Mutating a nanobody against a Bradyrhizobium head decoration protein

The surface this nanobody covers on the head decoration protein from Bradyrhizobium has two parts: a loop rich in small, nonpolar side chains, and a helical face bearing a proline and a pair of glutamines. Every structure and outcome here is computed, and none rests on a binding measurement.

Target sequence: MATFNEGRHPAEFLLSEANGNRSRGNITVGASQNIVPGQVLGQITASGNWVMHDPVAADGSQTAGAIALYGAVTGAGATASISAIVREAEVNGKTLSYKAGLTAPQIAQIAVDLAAKQIIVR

Starting nanobody sequence: QVQLVESGGGLVQAEGSLRLSCLVSGDSFSKGGVGWYRQAPGKQREFVARIYLDGSTLYADSVRGRFTISKDNSKKTLYLQMGSLQPEDTAVYYCRLDSGRGYWGQGTQVTVSS

The predicted pose of the binder on its target:
Amino acid sequence: MATFNEGRHPAEFLLSEANGNRSRGNITVGASQNIVPGQVLGQITASGNWVMHDPVAADGSQTAGAIALYGAVTGAGATASISAIVREAEVNGKTLSYKAGLTAPQIAQIAVDLAAKQIIVR
Amino acid sequence: QVQLVESGGGLVQAEGSLRLSCLVSGDSFSKGGVGWYRQAPGKQREFVARIYLDGSTLYADSVRGRFTISKDNSKKTLYLQMGSLQPEDTAVYYCRLDSGRGYWGQGTQVTVSS
Repeated sequence: MATFNEGRHPAEFLLSEANGNRSRGNITVGASQNIVPGQVLGQITASGNWVMHDPVAADGSQTAGAIALYGAVTGAGATASISAIVREAEVNGKTLSYKAGLTAPQIAQIAVDLAAKQIIVR
Repeated sequence: QVQLVESGGGLVQAEGSLRLSCLVSGDSFSKGGVGWYRQAPGKQREFVARIYLDGSTLYADSVRGRFTISKDNSKKTLYLQMGSLQPEDTAVYYCRLDSGRGYWGQGTQVTVSS
């Protein structure tokens, strides 16, 4: 696990996590992204890269599967590695970031998706 | 394990109608959203419609007003009523259950002739 040296803690969304930082993993953020801490992410099946979750995608990223601990900005053809919550944590749903314009049922489905990773949105 | 079985595909004339069905096995049908996707020859799979746990629906712009998604929880069956079909709607249609890791059916072919 990388230590963040700004003297700040993980984003306020994190309420609890599994012992030994087992809830965290390094993920590769795909191209053309502007990810903020607390952003809900989905994984593109073909590349394994993570992008902003999009409920109308069909490439795998329509399924929420992680929450960014740190931000990343990637250009065309570029990737970045960041730490994210990928399993076994409790998070504050009111502090998560989503694609703009999601409706309440779309946000509720994100909680269902994350629960499959034992990421419980409270 | 969850199994999804699509049916109702076939050949139809332009401006015609079809109704697709997707039978979902097990207890998972009521635990997540369910929806339809399609993949035309040579194209990437695309979203068509979804119905969420609270019954609200979402449609792709290309099908809004022509297609209607619905479900019958007692029969564990998802439906897609497709009207005003056009050749561009020709594709393999897949149902998907948004529960657990996400589960797909094997697809049913819809062909719209001009």

Numbering is sequential along each chain and follows no antibody scheme. On the target's loop, binder Y37 and R45 rest against A58, binder F47 and L58 cover V56, and binder R50 and R96 hydrogen-bond to the P55 backbone and to T63, respectively. On the target's helix, binder Y52 lies across P105, Q106 and Q109, binder D54 meets P105, and binder G33 and D98 make backbone hydrogen bonds to Q109.

The first variant, Y to F at position 52 in CDR2, ranks far lower than the start. The tyrosine hydrogen-bonds to target Q106 as well as covering the helix. Phenylalanine lacks only the hydroxyl, yet the complex is no longer modelled with confidence, which suggests that this group matters.

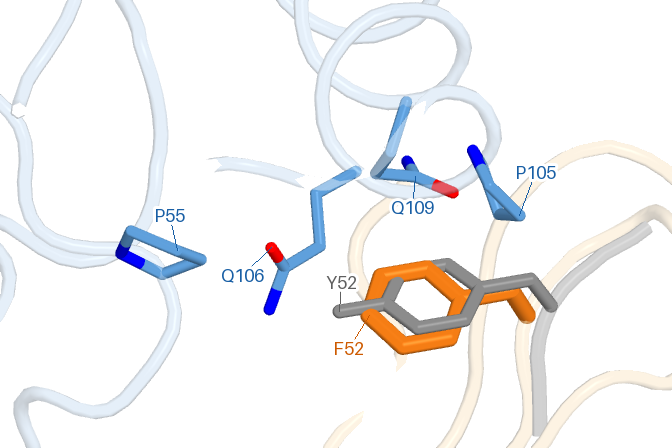
Y to F at position 52, with the old side chain gray, the new one orange, and target P55, P105, Q106 and Q109 blue. The close-ups each come from a single predicted structure, whose polar contacts are dashed; a bond that most other predictions lack is treated as absent in the text.

Y to Q at position 52 gives a large predicted loss. Glutamine can hydrogen-bond but has no ring to lay against target P105. No reliable pose emerges, so polarity alone is probably insufficient.

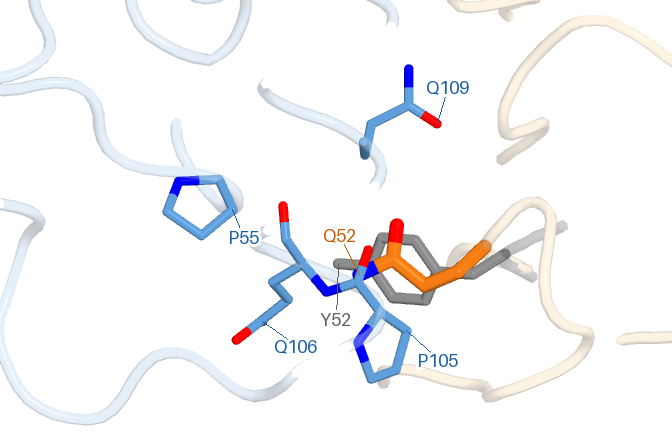
Y to Q at position 52, overlaid on the earlier pose, with target P55, P105, Q106 and Q109.

In CDR1, G to L at position 33 is computed to be strongly unfavorable. The glycine's backbone bond brings it close to target Q109, plausibly leaving too little room for leucine, and the variant has no trustworthy placement.

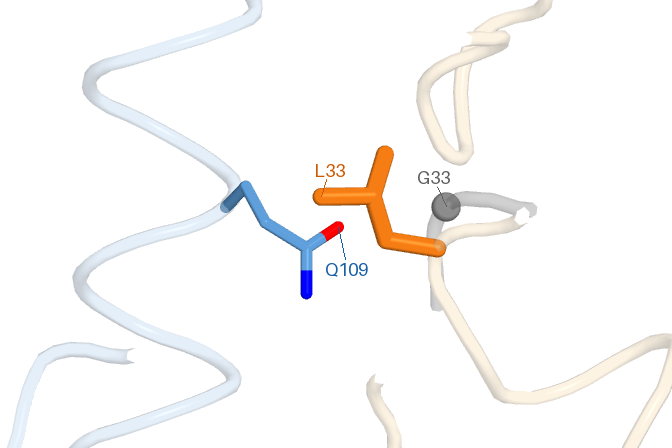
G to L at position 33, beside target Q109.

S to E at position 56 in CDR2 is expected to reduce affinity sharply. The serine only grazes target P105, and with the longer, charged glutamate the docking becomes uncertain. So slight a contact does not explain so large an effect.

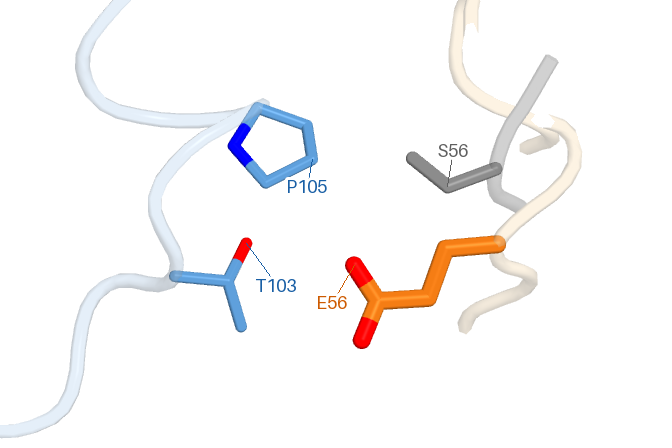
S to E at position 56, with target T103 and P105.

With L to K at position 58, also in CDR2, the design ranks far lower. The leucine makes a hydrophobic contact with target V56. Lysine yields no dependable model, perhaps because it matches the valine poorly in both shape and polarity.

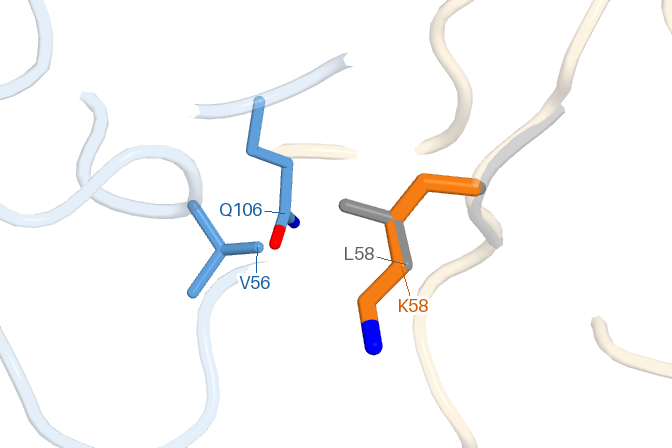
L to K at position 58, placed on the earlier pose, with target V56 and Q106.

K to N at position 31 in CDR1 brings a large predicted loss. The lysine merely brushes target V112, and the shorter, neutral asparagine leaves the pose unresolved. The contacts offer no clear reason.

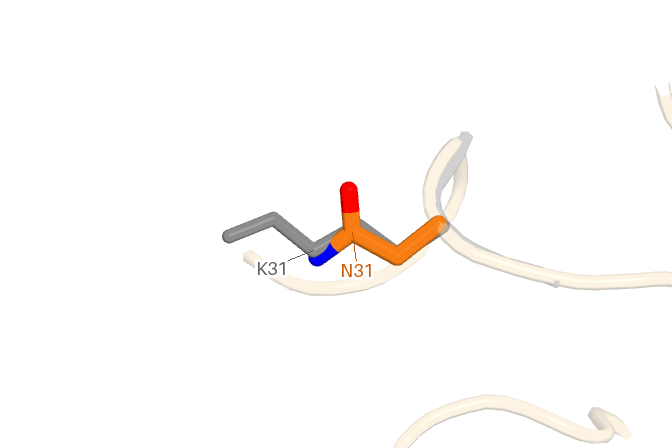
K to N at position 31, overlaid on the earlier pose, with no target residue near enough to draw.

In CDR3, G to K at position 100 is computed to be highly unfavorable. The glycine skims target A116, whereas the lysine variant cannot be placed reliably. Added bulk or reduced backbone freedom could be responsible.

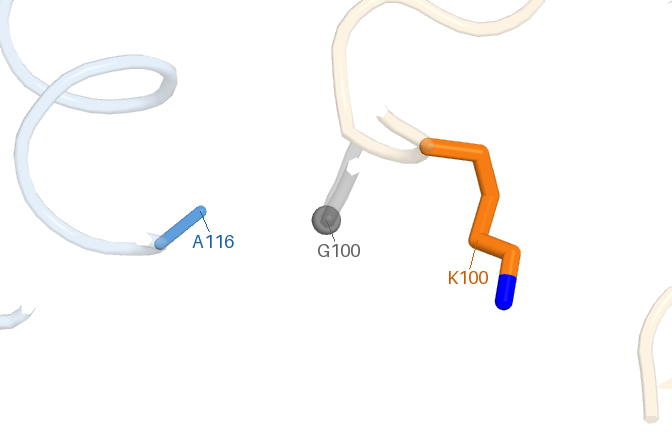
G to K at position 100, set on the earlier pose, near target A116.

L to M at position 58 ranks far below the start. Methionine is still hydrophobic, but it gives no convincing pose. Taken with the lysine result, this hints that leucine's branched shape suits target V56 better than a long, flexible chain does.

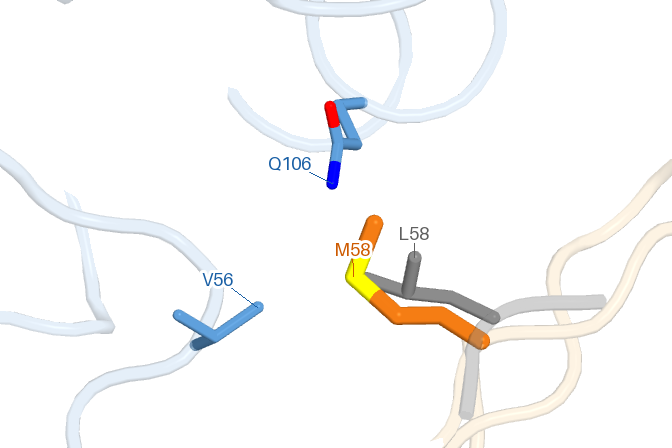
L to M at position 58, with target V56 and Q106.

S to G at position 56 is expected to reduce affinity greatly. The side chain that lightly touches target P105 is gone, as is confidence in the complex. Since both enlarging and removing it are costly, serine may help set the shape of CDR2.

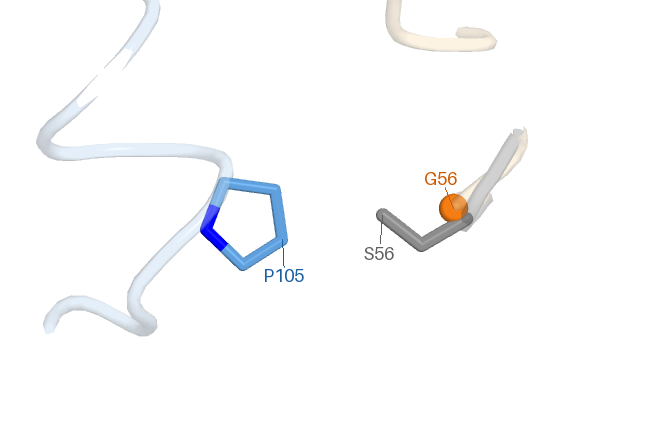
S to G at position 56, overlaid on the earlier pose, near target P105.

G to A at position 33 gives a predicted gain. Alanine keeps the backbone hydrogen bond to target Q109 and adds a methyl group that nestles against the same residue, apparently filling a space too small for leucine. This variant becomes the current lead.

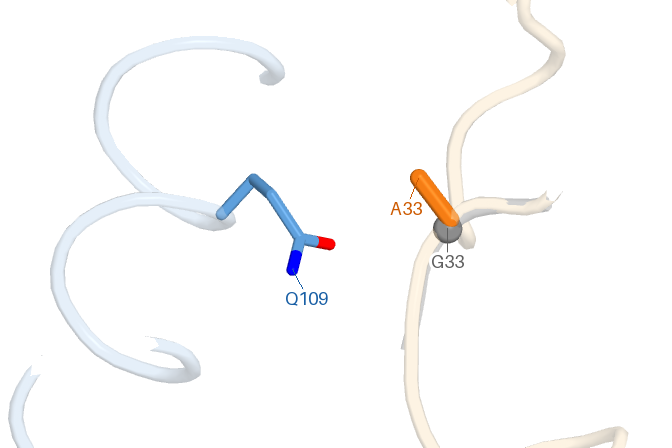
G to A at position 33, beside target Q109.

Next door in CDR1, G to N at position 32 ranks far lower than the current lead. The glycine makes glancing contact with target Q109 and V112, while asparagine leaves the binding mode in doubt. The loop may need glycine's small size or flexibility here.

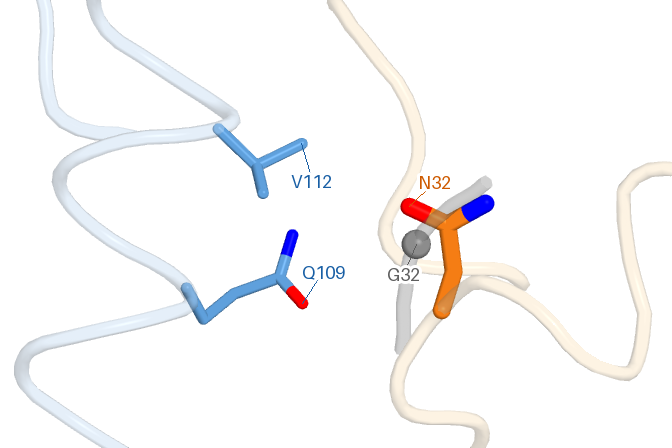
G to N at position 32, with target Q109 and V112.

A to S at position 33 is computed to be unfavorable. Serine retains the backbone bond to target Q109 but trades alanine's packing for a further hydrogen bond to it. Elsewhere, binder Y37 gains a hydrogen bond to the backbone of target A57, and binder D98 comes close to the similarly negative target D113. Repulsion and lost packing may outweigh the new bonds.

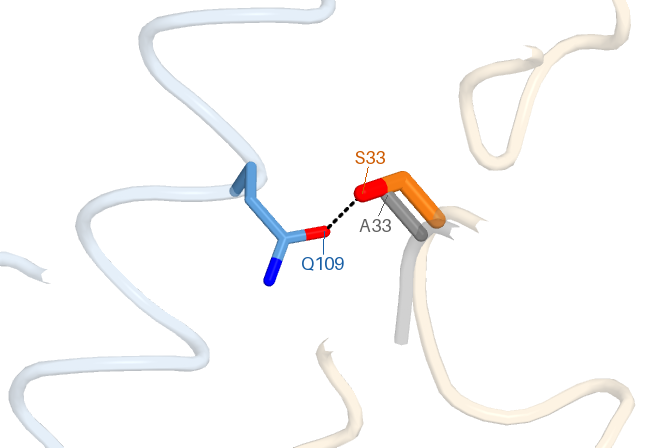
A to S at position 33, beside target Q109.

For Y to S at position 52, the predicted loss is large. In the current lead the ring still spans target P105, Q106 and Q109. Serine offers a hydroxyl but presumably cannot cover that surface, and its pose is unreliable.

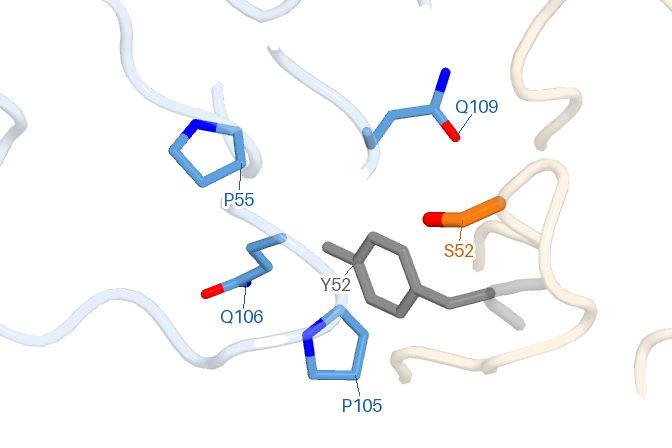
Y to S at position 52, with target P55, P105, Q106 and Q109.

Y to F at position 52, now alongside binder A33, again ranks far lower, with no secure placement. In the current lead the tyrosine lies on the helix without its earlier hydrogen bond to target Q106, so that bond cannot fully explain the preference for tyrosine.

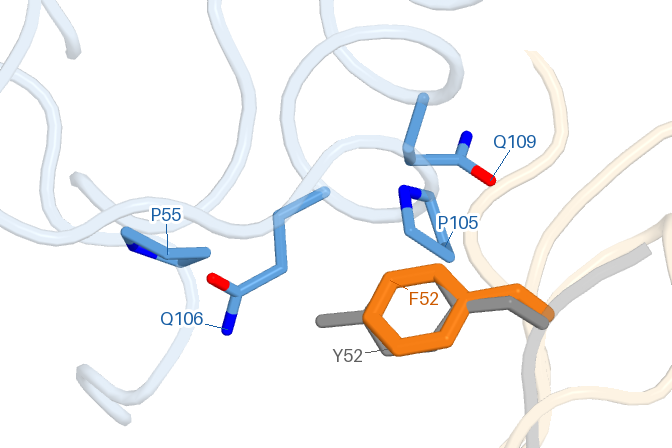
Y to F at position 52 in the alanine-bearing design, with target P55, P105, Q106 and Q109.

S to V at position 56 is computed to be very unfavorable. Serine's marginal contact with target P105 gives way to an uncertain complex. A branched hydrophobe thus serves no better than glutamate or glycine, consistent with a structural role for serine.

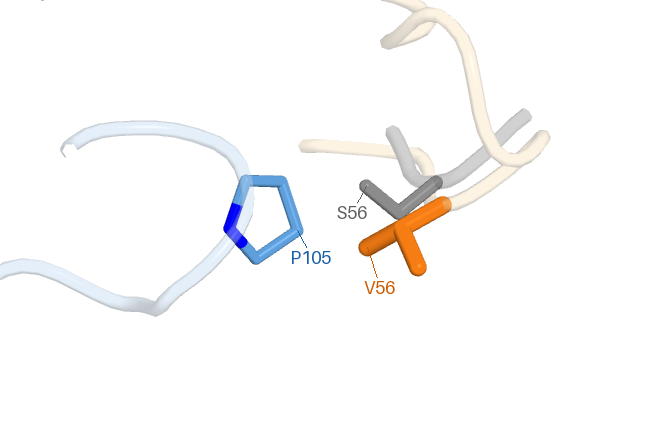
S to V at position 56, near target P105.

R to G at position 101 in CDR3 is expected to enhance affinity. The arginine has no persistent contact with the target, while glycine lightly touches target T63 and A116. Those touches explain little, but shedding a bulky, charged side chain may let the loop settle. The mutation joins A33 in the current lead.

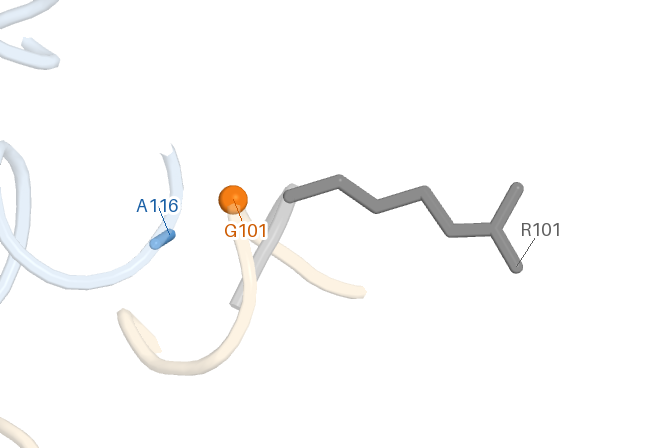
R to G at position 101, near target A116.

D to L at position 98 in CDR3 produces a large predicted loss. Leucine preserves the backbone bond to target Q109 and even adds packing there, but binder R45 loses its contact with target A58. A local addition at the helix may come at the expense of the fit on the target's loop.

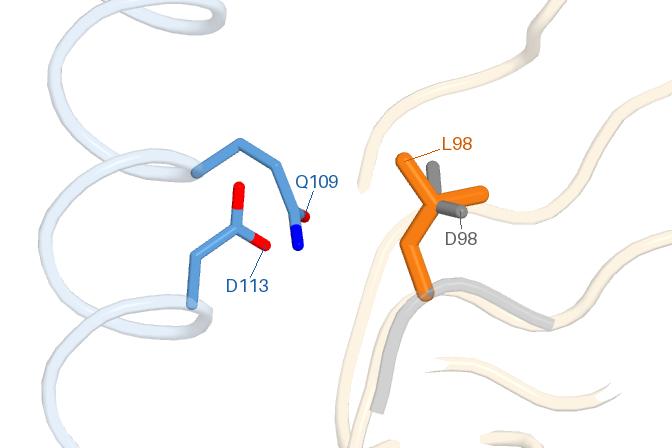
D to L at position 98, with target Q109 and D113.

Y to D at position 52 ranks far below the current lead. A short, charged side chain replaces the ring lying over target P105, Q106 and Q109, and no credible pose remains. Aspartate probably cannot supply that broad contact.

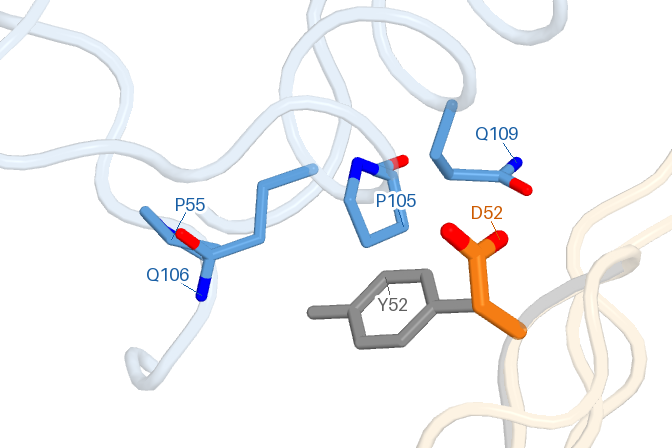
Y to D at position 52, overlaid on the earlier pose, with target P55, P105, Q106 and Q109.

The best design overall carries G to A at position 33 and R to G at position 101. It ranks far higher than the start, and its interface is predicted with confidence.

Final nanobody sequence: QVQLVESGGGLVQAEGSLRLSCLVSGDSFSKGAVGWYRQAPGKQREFVARIYLDGSTLYADSVRGRFTISKDNSKKTLYLQMGSLQPEDTAVYYCRLDSGGGYWGQGTQVTVSS

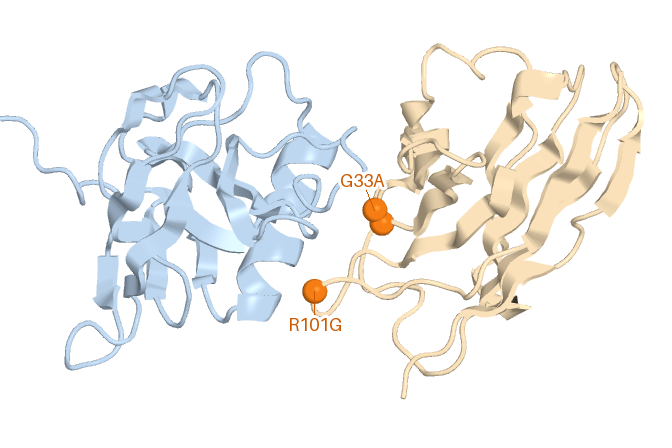
The whole final complex, with the target pale blue, the binder pale orange, and the mutated positions 33 and 101 as orange spheres.

The predictions favor a binder that holds the target's helix and loop together. At the helix, they favor tyrosine at binder position 52, over even phenylalanine, and backbone hydrogen bonds to target Q109 from positions 33 and 98. Position 33 does best with the small, nonpolar alanine, and position 98 with aspartate over leucine. Binder D54 adds contact with target P105, while the target's loop is held by packing from binder Y37, R45 and F47 and hydrogen bonds from binder R50 and R96, though alternatives to these residues are untested.

Around that core, the predictions favor glycine over arginine at binder position 101, and keeping binder K31, G32, S56 and G100 despite their faint contacts. They also favor keeping binder L58, although its packing against target V56 is not among the final design's main contacts. The changes to avoid are added bulk at binder positions 32, 33 and 100, replacement of the tyrosine at 52, and new contacts that come with lost packing or with like charges drawn together near target D113.